Q: The target is a Pseudomonadaceae phage tail assembly chaperone protein (E, or 41 or 14), possibly one domain of it.

Target sequence: MAKEKNLPLSAPVTFGKETLTELTVTRKLKYLRGHALRVTSDGKGSGGVDIDFATLIDLAAKMVEHPPALIEELEEEDQASLIQEARDFLLTHLGGGSQE

Starting minibinder: SNKHISKERREFLLALRQQVSTDIDAYKAELRYVEKNKGKSAKGRTRISKLKMMISIFEEFFDDITDELNQ

In silico complex, binder last:
Amino acid sequence: MAKEKNLPLSAPVTFGKETLTELTVTRKLKYLRGHALRVTSDGKGSGGVDIDFATLIDLAAKMVEHPPALIEELEEEDQASLIQEARDFLLTHLGGGSQE
Amino acid sequence: SNKHISKERREFLLALRQQVSTDIDAYKAELRYVEKNKGKSAKGRTRISKLKMMISIFEEFFDDITDELNQ
Repeated sequence: MAKEKNLPLSAPVTFGKETLTELTVTRKLKYLRGHALRVTSDGKGSGGVDIDFATLIDLAAKMVEHPPALIEELEEEDQASLIQEARDFLLTHLGGGSQE
Repeated sequence: SNKHISKERREFLLALRQQVSTDIDAYKAELRYVEKNKGKSAKGRTRISKLKMMISIFEEFFDDITDELNQ
């Protein structure tokens, strides 16, 4: 069962024909499978995670089910909140953290 | 205690923190370049604000990873 969280926006955002005052943030595991979340670590040969800001933006967009372009239109404080949600989701569910 | 971090989780967190640190350095280098070379344009100022937000988020990420490693 996916967890949902409502994120009220500090200012409305208009994207296309929609004006949004809040976003629903959802933690669906399928969002993690569709990204370039690959380990580019020290050459030990195991898979893993390659996280940069663009990856977090892409994940955040999936979590709210909107294009990344909408994320770029948000006020900075709302962008930061949403990116932190993506970061926390990723940290919780990769590298063995989901069981703790 | 031993239940906080498995060996596998520790190795993952160390690799991730290294990547985050590398990204912070890259963002800071770009910030210095844009501030010096494009700081007066509207596009440059927008990029500066974005880079500062990115650095702040990633520095918090680094700290959160460090905190878990030190539990």

A: Every structure and binding outcome here is predicted from a modelled interface, not measured.

Q: What does R9Q in the binder do to the interaction?

A: It is predicted to loosen it. The substitution removes a positive charge from helix 1, but neither design has a reliable placement on the target, so contacts cannot explain the loss.

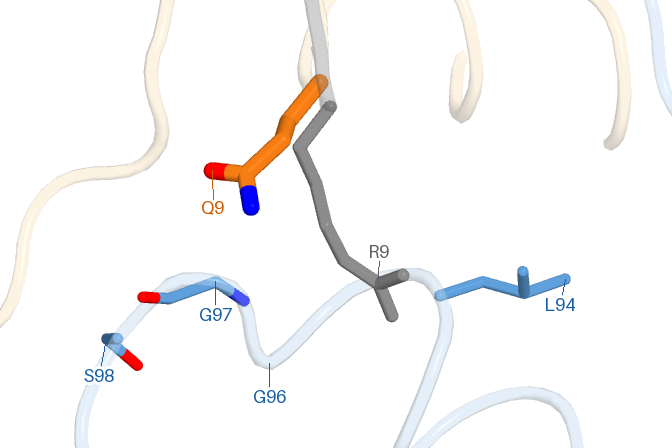
R9Q near target L94, G96, G97 and S98, with the old binder laid onto the new pose, the old side chain gray, the new one orange and target residues blue. In every panel, a dashed line is a polar contact in that particular model; the text follows the consensus of the predictions, so the two can differ.

Q: Is the I57W variant worth pursuing?

A: No, it is expected to bind worse than the baseline, our starting design. A bulky aromatic replaces a branched side chain on helix 2, with the binding mode uncertain before and after.

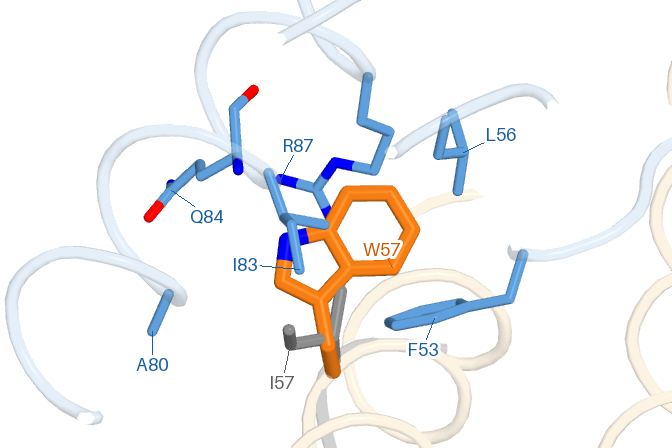
I57W with target F53, L56, A80, I83, Q84 and R87.

Q: Does R9T leave binding better or worse than the baseline?

A: Worse, by prediction. Threonine, like glutamine, gives up arginine's reach and charge, though again there are no dependable contacts to compare.

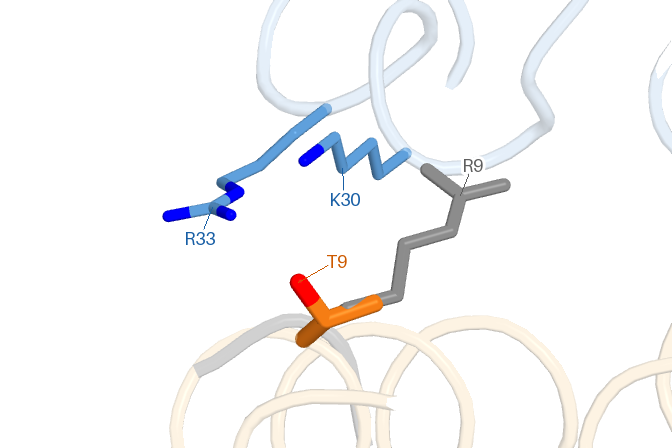
R9T near target K30 and R33, with the old binder overlaid on the new pose.

Q: Does K50I make the association less stable?

A: Yes, the modelled association weakens. Helix 2 trades a charged side chain for a hydrophobic one, and where the binder sits remains unclear.

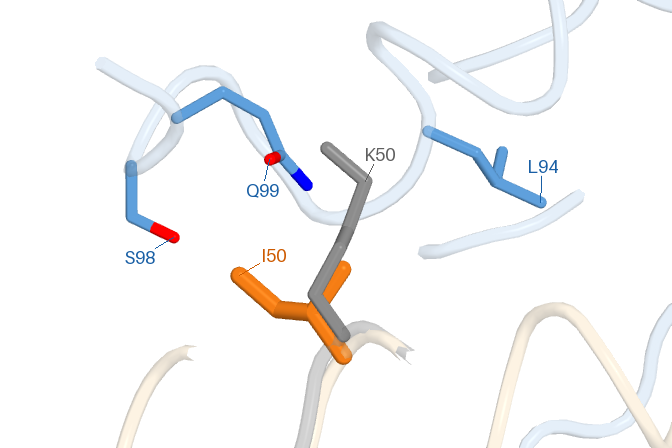
K50I near target L94, S98 and Q99, with the old binder overlaid on the new pose.

Q: Is binding impaired by F12H?

A: Yes, predicted binding suffers. Histidine puts a smaller, more polar ring on helix 1, but the geometry is too uncertain to show why that hurts.

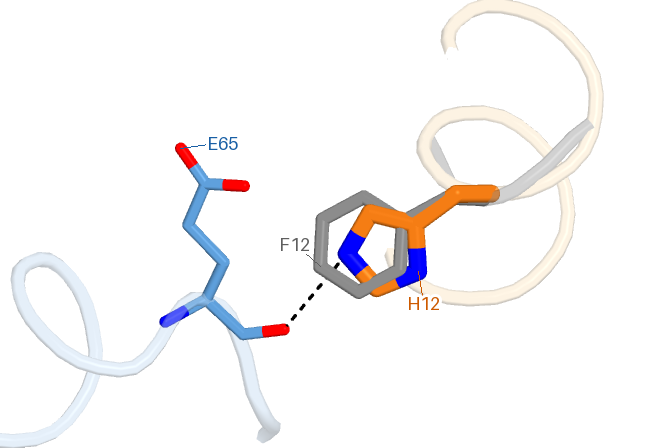
F12H near target E65, with the old binder overlaid on the new pose.

Q: What does F61N do to the interaction?

A: It loosens the computed interaction. A small amide replaces a hydrophobic ring on helix 2, still without a trustworthy interface to interpret.

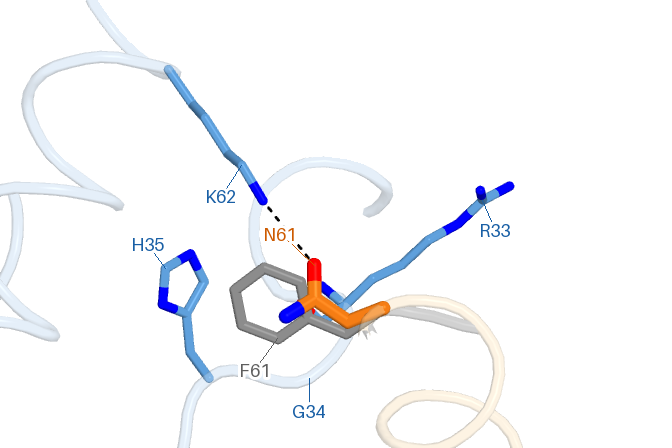
F61N near target R33, G34, H35 and K62, with the old binder overlaid on the new pose.

Q: Is K50Y worth pursuing?

A: No, it is predicted to bind worse. Like isoleucine, tyrosine removes the positive charge and leaves the placement unresolved. The starting design remains the baseline.

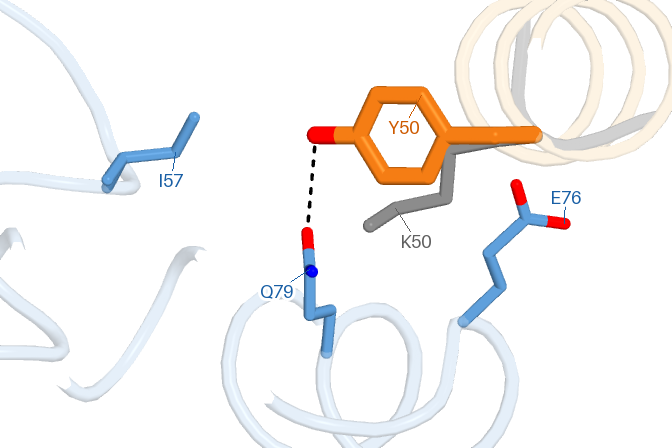
K50Y near target I57, E76 and Q79, with the old binder overlaid on the new pose.

Q: Tell me whether S49R leaves binding better or worse.

A: Far better, by prediction. With serine at this helix 2 position, the binder has no well-defined placement. With arginine it has one, including a salt bridge to target E76. A long, positive side chain reaching that acidic helix residue plausibly anchors the binder. S49R joins the baseline.

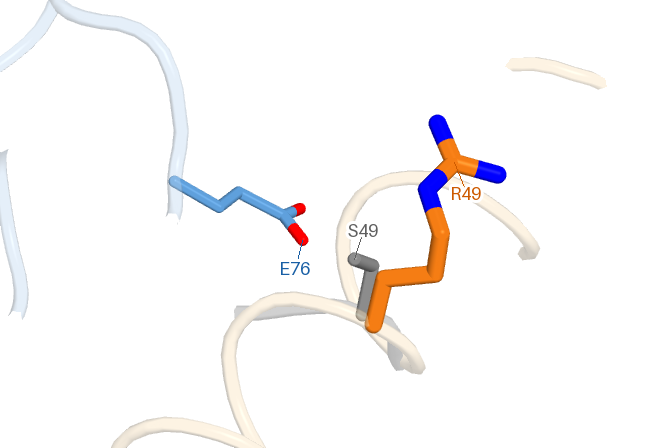
S49R with target E76.

Q: Does M53L make the association less stable?

A: Yes, computed stability falls. Binder M53, on helix 2, rests against target F53, E76 and Q79. Leucine keeps the latter two but loses target F53, as does binder Y27. Methionine's longer, flexible chain may reach that ring more easily, and it stays.

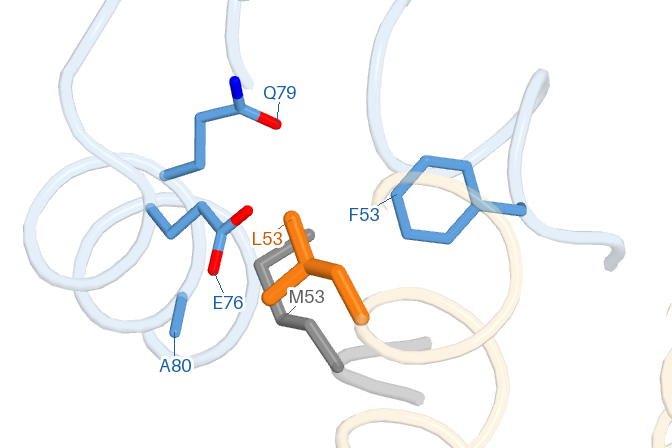
M53L with target F53, E76, Q79 and A80.

Q: Is binding impaired by I57K?

A: Yes, severely in the prediction. Binder I57 nestles against target F53, A80 and I83, whereas the lysine variant cannot be placed reliably. Burying a charge in that nonpolar patch is probably costly.

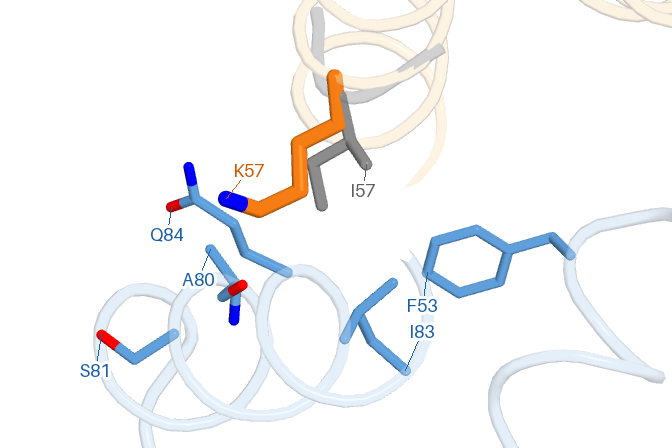
I57K laid onto the earlier design's pose, with target F53, A80, S81, I83 and Q84.

Q: Say what F12Y does to the interaction.

A: It is predicted to loosen it greatly. Binder F12 lies against L94 and G95 in a target loop, and with tyrosine the binding mode becomes uncertain. Histidine also fares worse, suggesting that this site prefers a wholly nonpolar ring.

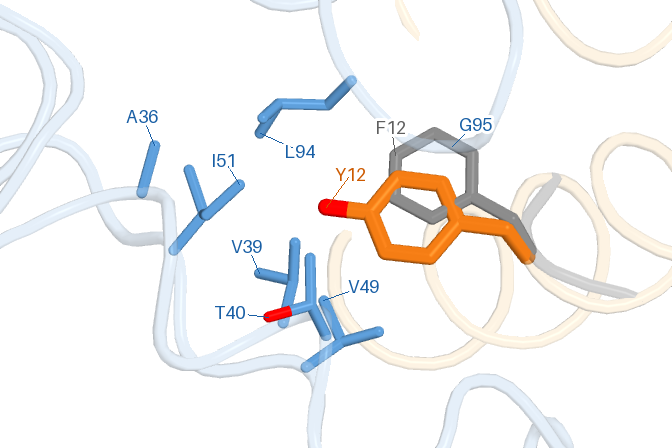
F12Y laid onto the earlier design's pose, with target A36, V39, T40, V49, I51, L94 and G95.

Q: Is Q19K worth pursuing?

A: Yes, it is expected to bind far better. On helix 1, glutamine leans on target V49, while lysine hydrogen-bonds to the backbone of target I51. Loops often leave backbone carbonyls available, which may suit lysine's long reach and terminal amine.

Elsewhere, binder I57 gains a backbone hydrogen bond to target R87, and binder I65 meets target L91. Binder D23 and M53 lose their packing with target D52 and E76, respectively, and binder Y27 loses its hydrogen bond to the target's F53 backbone. The benefit may therefore involve a wider resettling. The baseline becomes S49R/Q19K.

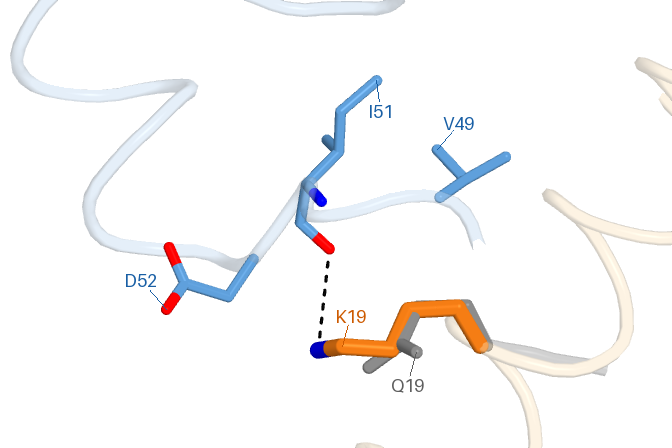
Q19K with target V49, I51 and D52.

Q: Does K50L leave binding better or worse than that baseline?

A: Far worse, as modelled. Binder K50 forms a salt bridge with target E72, which leucine exchanges for contact with target F53. Binder K19 picks up target V49, while binder I65 loses target L91. The new nonpolar contacts apparently cannot replace the charge pair, consistent with the losses for isoleucine and tyrosine.

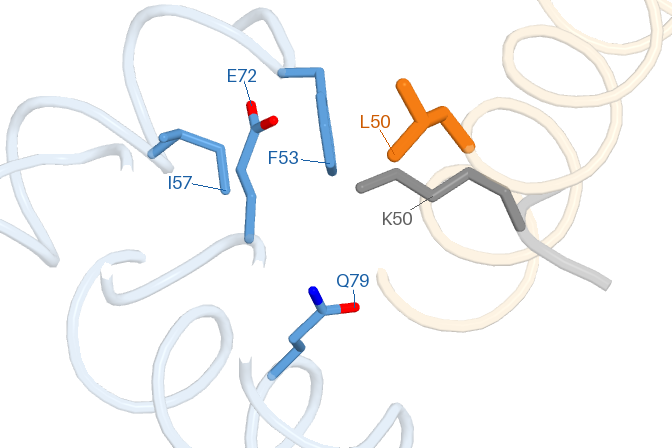
K50L with target F53, I57, E72 and Q79.

Q: Does T46K make the association less stable?

A: No, it is predicted to become more stable. Neither residue at this helix 2 position touches the target consistently, and binder F58 loses contact with target L56, so contacts do not explain the gain. Longer-range attraction to the target's acidic residues is one possibility. The baseline becomes S49R/Q19K/T46K.

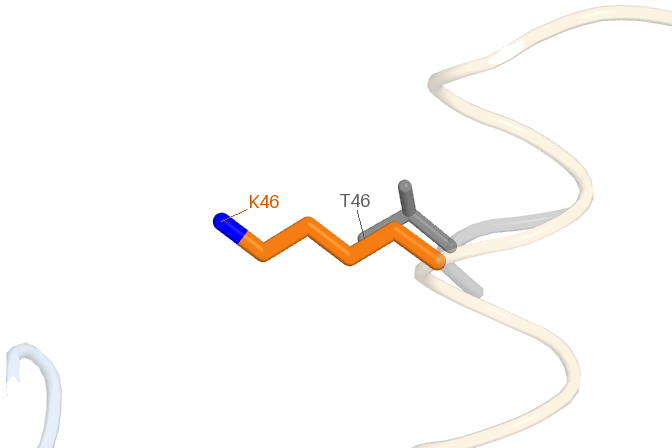
T46K, with no target residue close enough to draw.

Q: Is binding impaired by I57W on this baseline?

A: Yes, predicted binding drops sharply. Isoleucine contacts target F53, A80, I83 and Q84, with a backbone hydrogen bond to target R87. Tryptophan keeps the first three and adds target Q79, but loses Q84 and the hydrogen bond.

Binder M53 shifts from target F53 and A80 to E76, binder F58 regains target L56, and binder D64 forms a salt bridge with target R87. Despite those gains, the large ring probably disturbs a close fit, in keeping with its earlier loss.

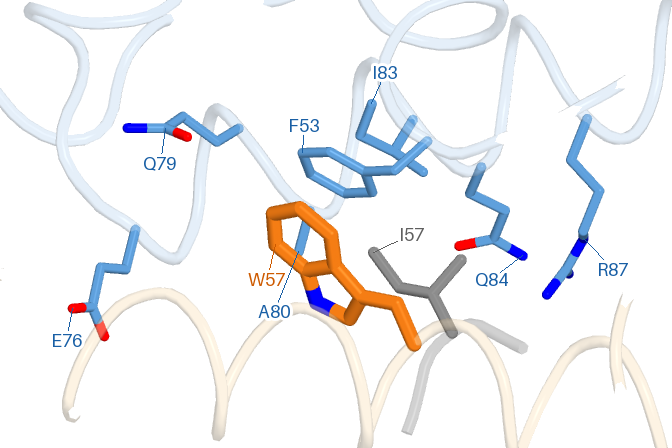
I57W with target F53, E76, Q79, A80, I83, Q84 and R87.

Q: What does E8M do to the interaction?

A: It loosens the modelled interaction, so glutamate stays. Binder E8, on helix 1, only grazes target G95 and G96, and methionine makes no lasting contact. Binder R9 gains contact with target G95, while binder I65 loses target L91. That loss may matter, but the contacts offer no clear cause.

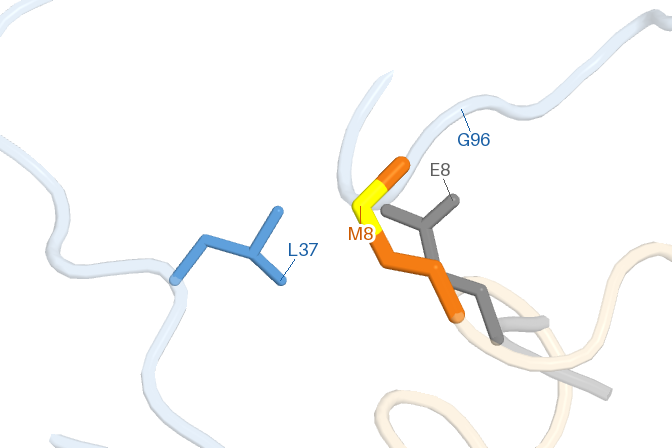
E8M with target L37 and G96.

Q: Which design ranks best overall?

A: S49R/Q19K/T46K, which is predicted to bind far better than the start and has a confidently modelled interface.

Its sequence: SNKHISKERREFLLALRQKVSTDIDAYKAELRYVEKNKGKSAKGRKRIRKLKMMISIFEEFFDDITDELNQ

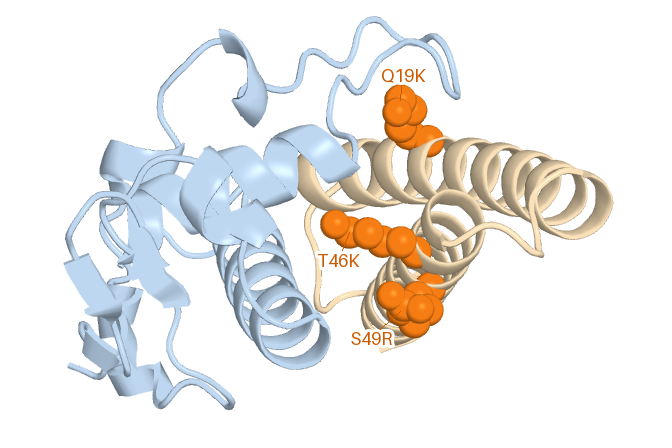
The whole final complex, with the target pale blue, the binder pale orange and side chains that differ from the start as orange spheres.

Q: What does this target want from a binder?

A: The predictions favor a nonpolar center flanked by complementary charges. On binder helix 2, M53, M54, I57 and F58 gather around target F53, while binder F61 and I65 cover target L91. Positive side chains at binder positions 49 and 50 pair with target E76 and E72, and binder E60 pairs with target R87. Lysine is also favored at binder position 46, without a direct partner.

Helix 1 mainly engages target loops. Binder R9 hydrogen-bonds to the target backbone at L91 and L94, and binder K19 does so at I51, suggesting that long donors suit both positions. Binder F12 covers target V39, L94 and G95, and binder L16 meets target V49 and I51. The roles of binder L16, M54, F58, E60 and I65 rest on modelled contacts alone.

In the binder, the predictions argue against removing the positive charge at 9 or 50, adding polarity at 12 or 61, placing leucine at 53 or methionine at 8, and putting either a charge or a bulky ring at 57.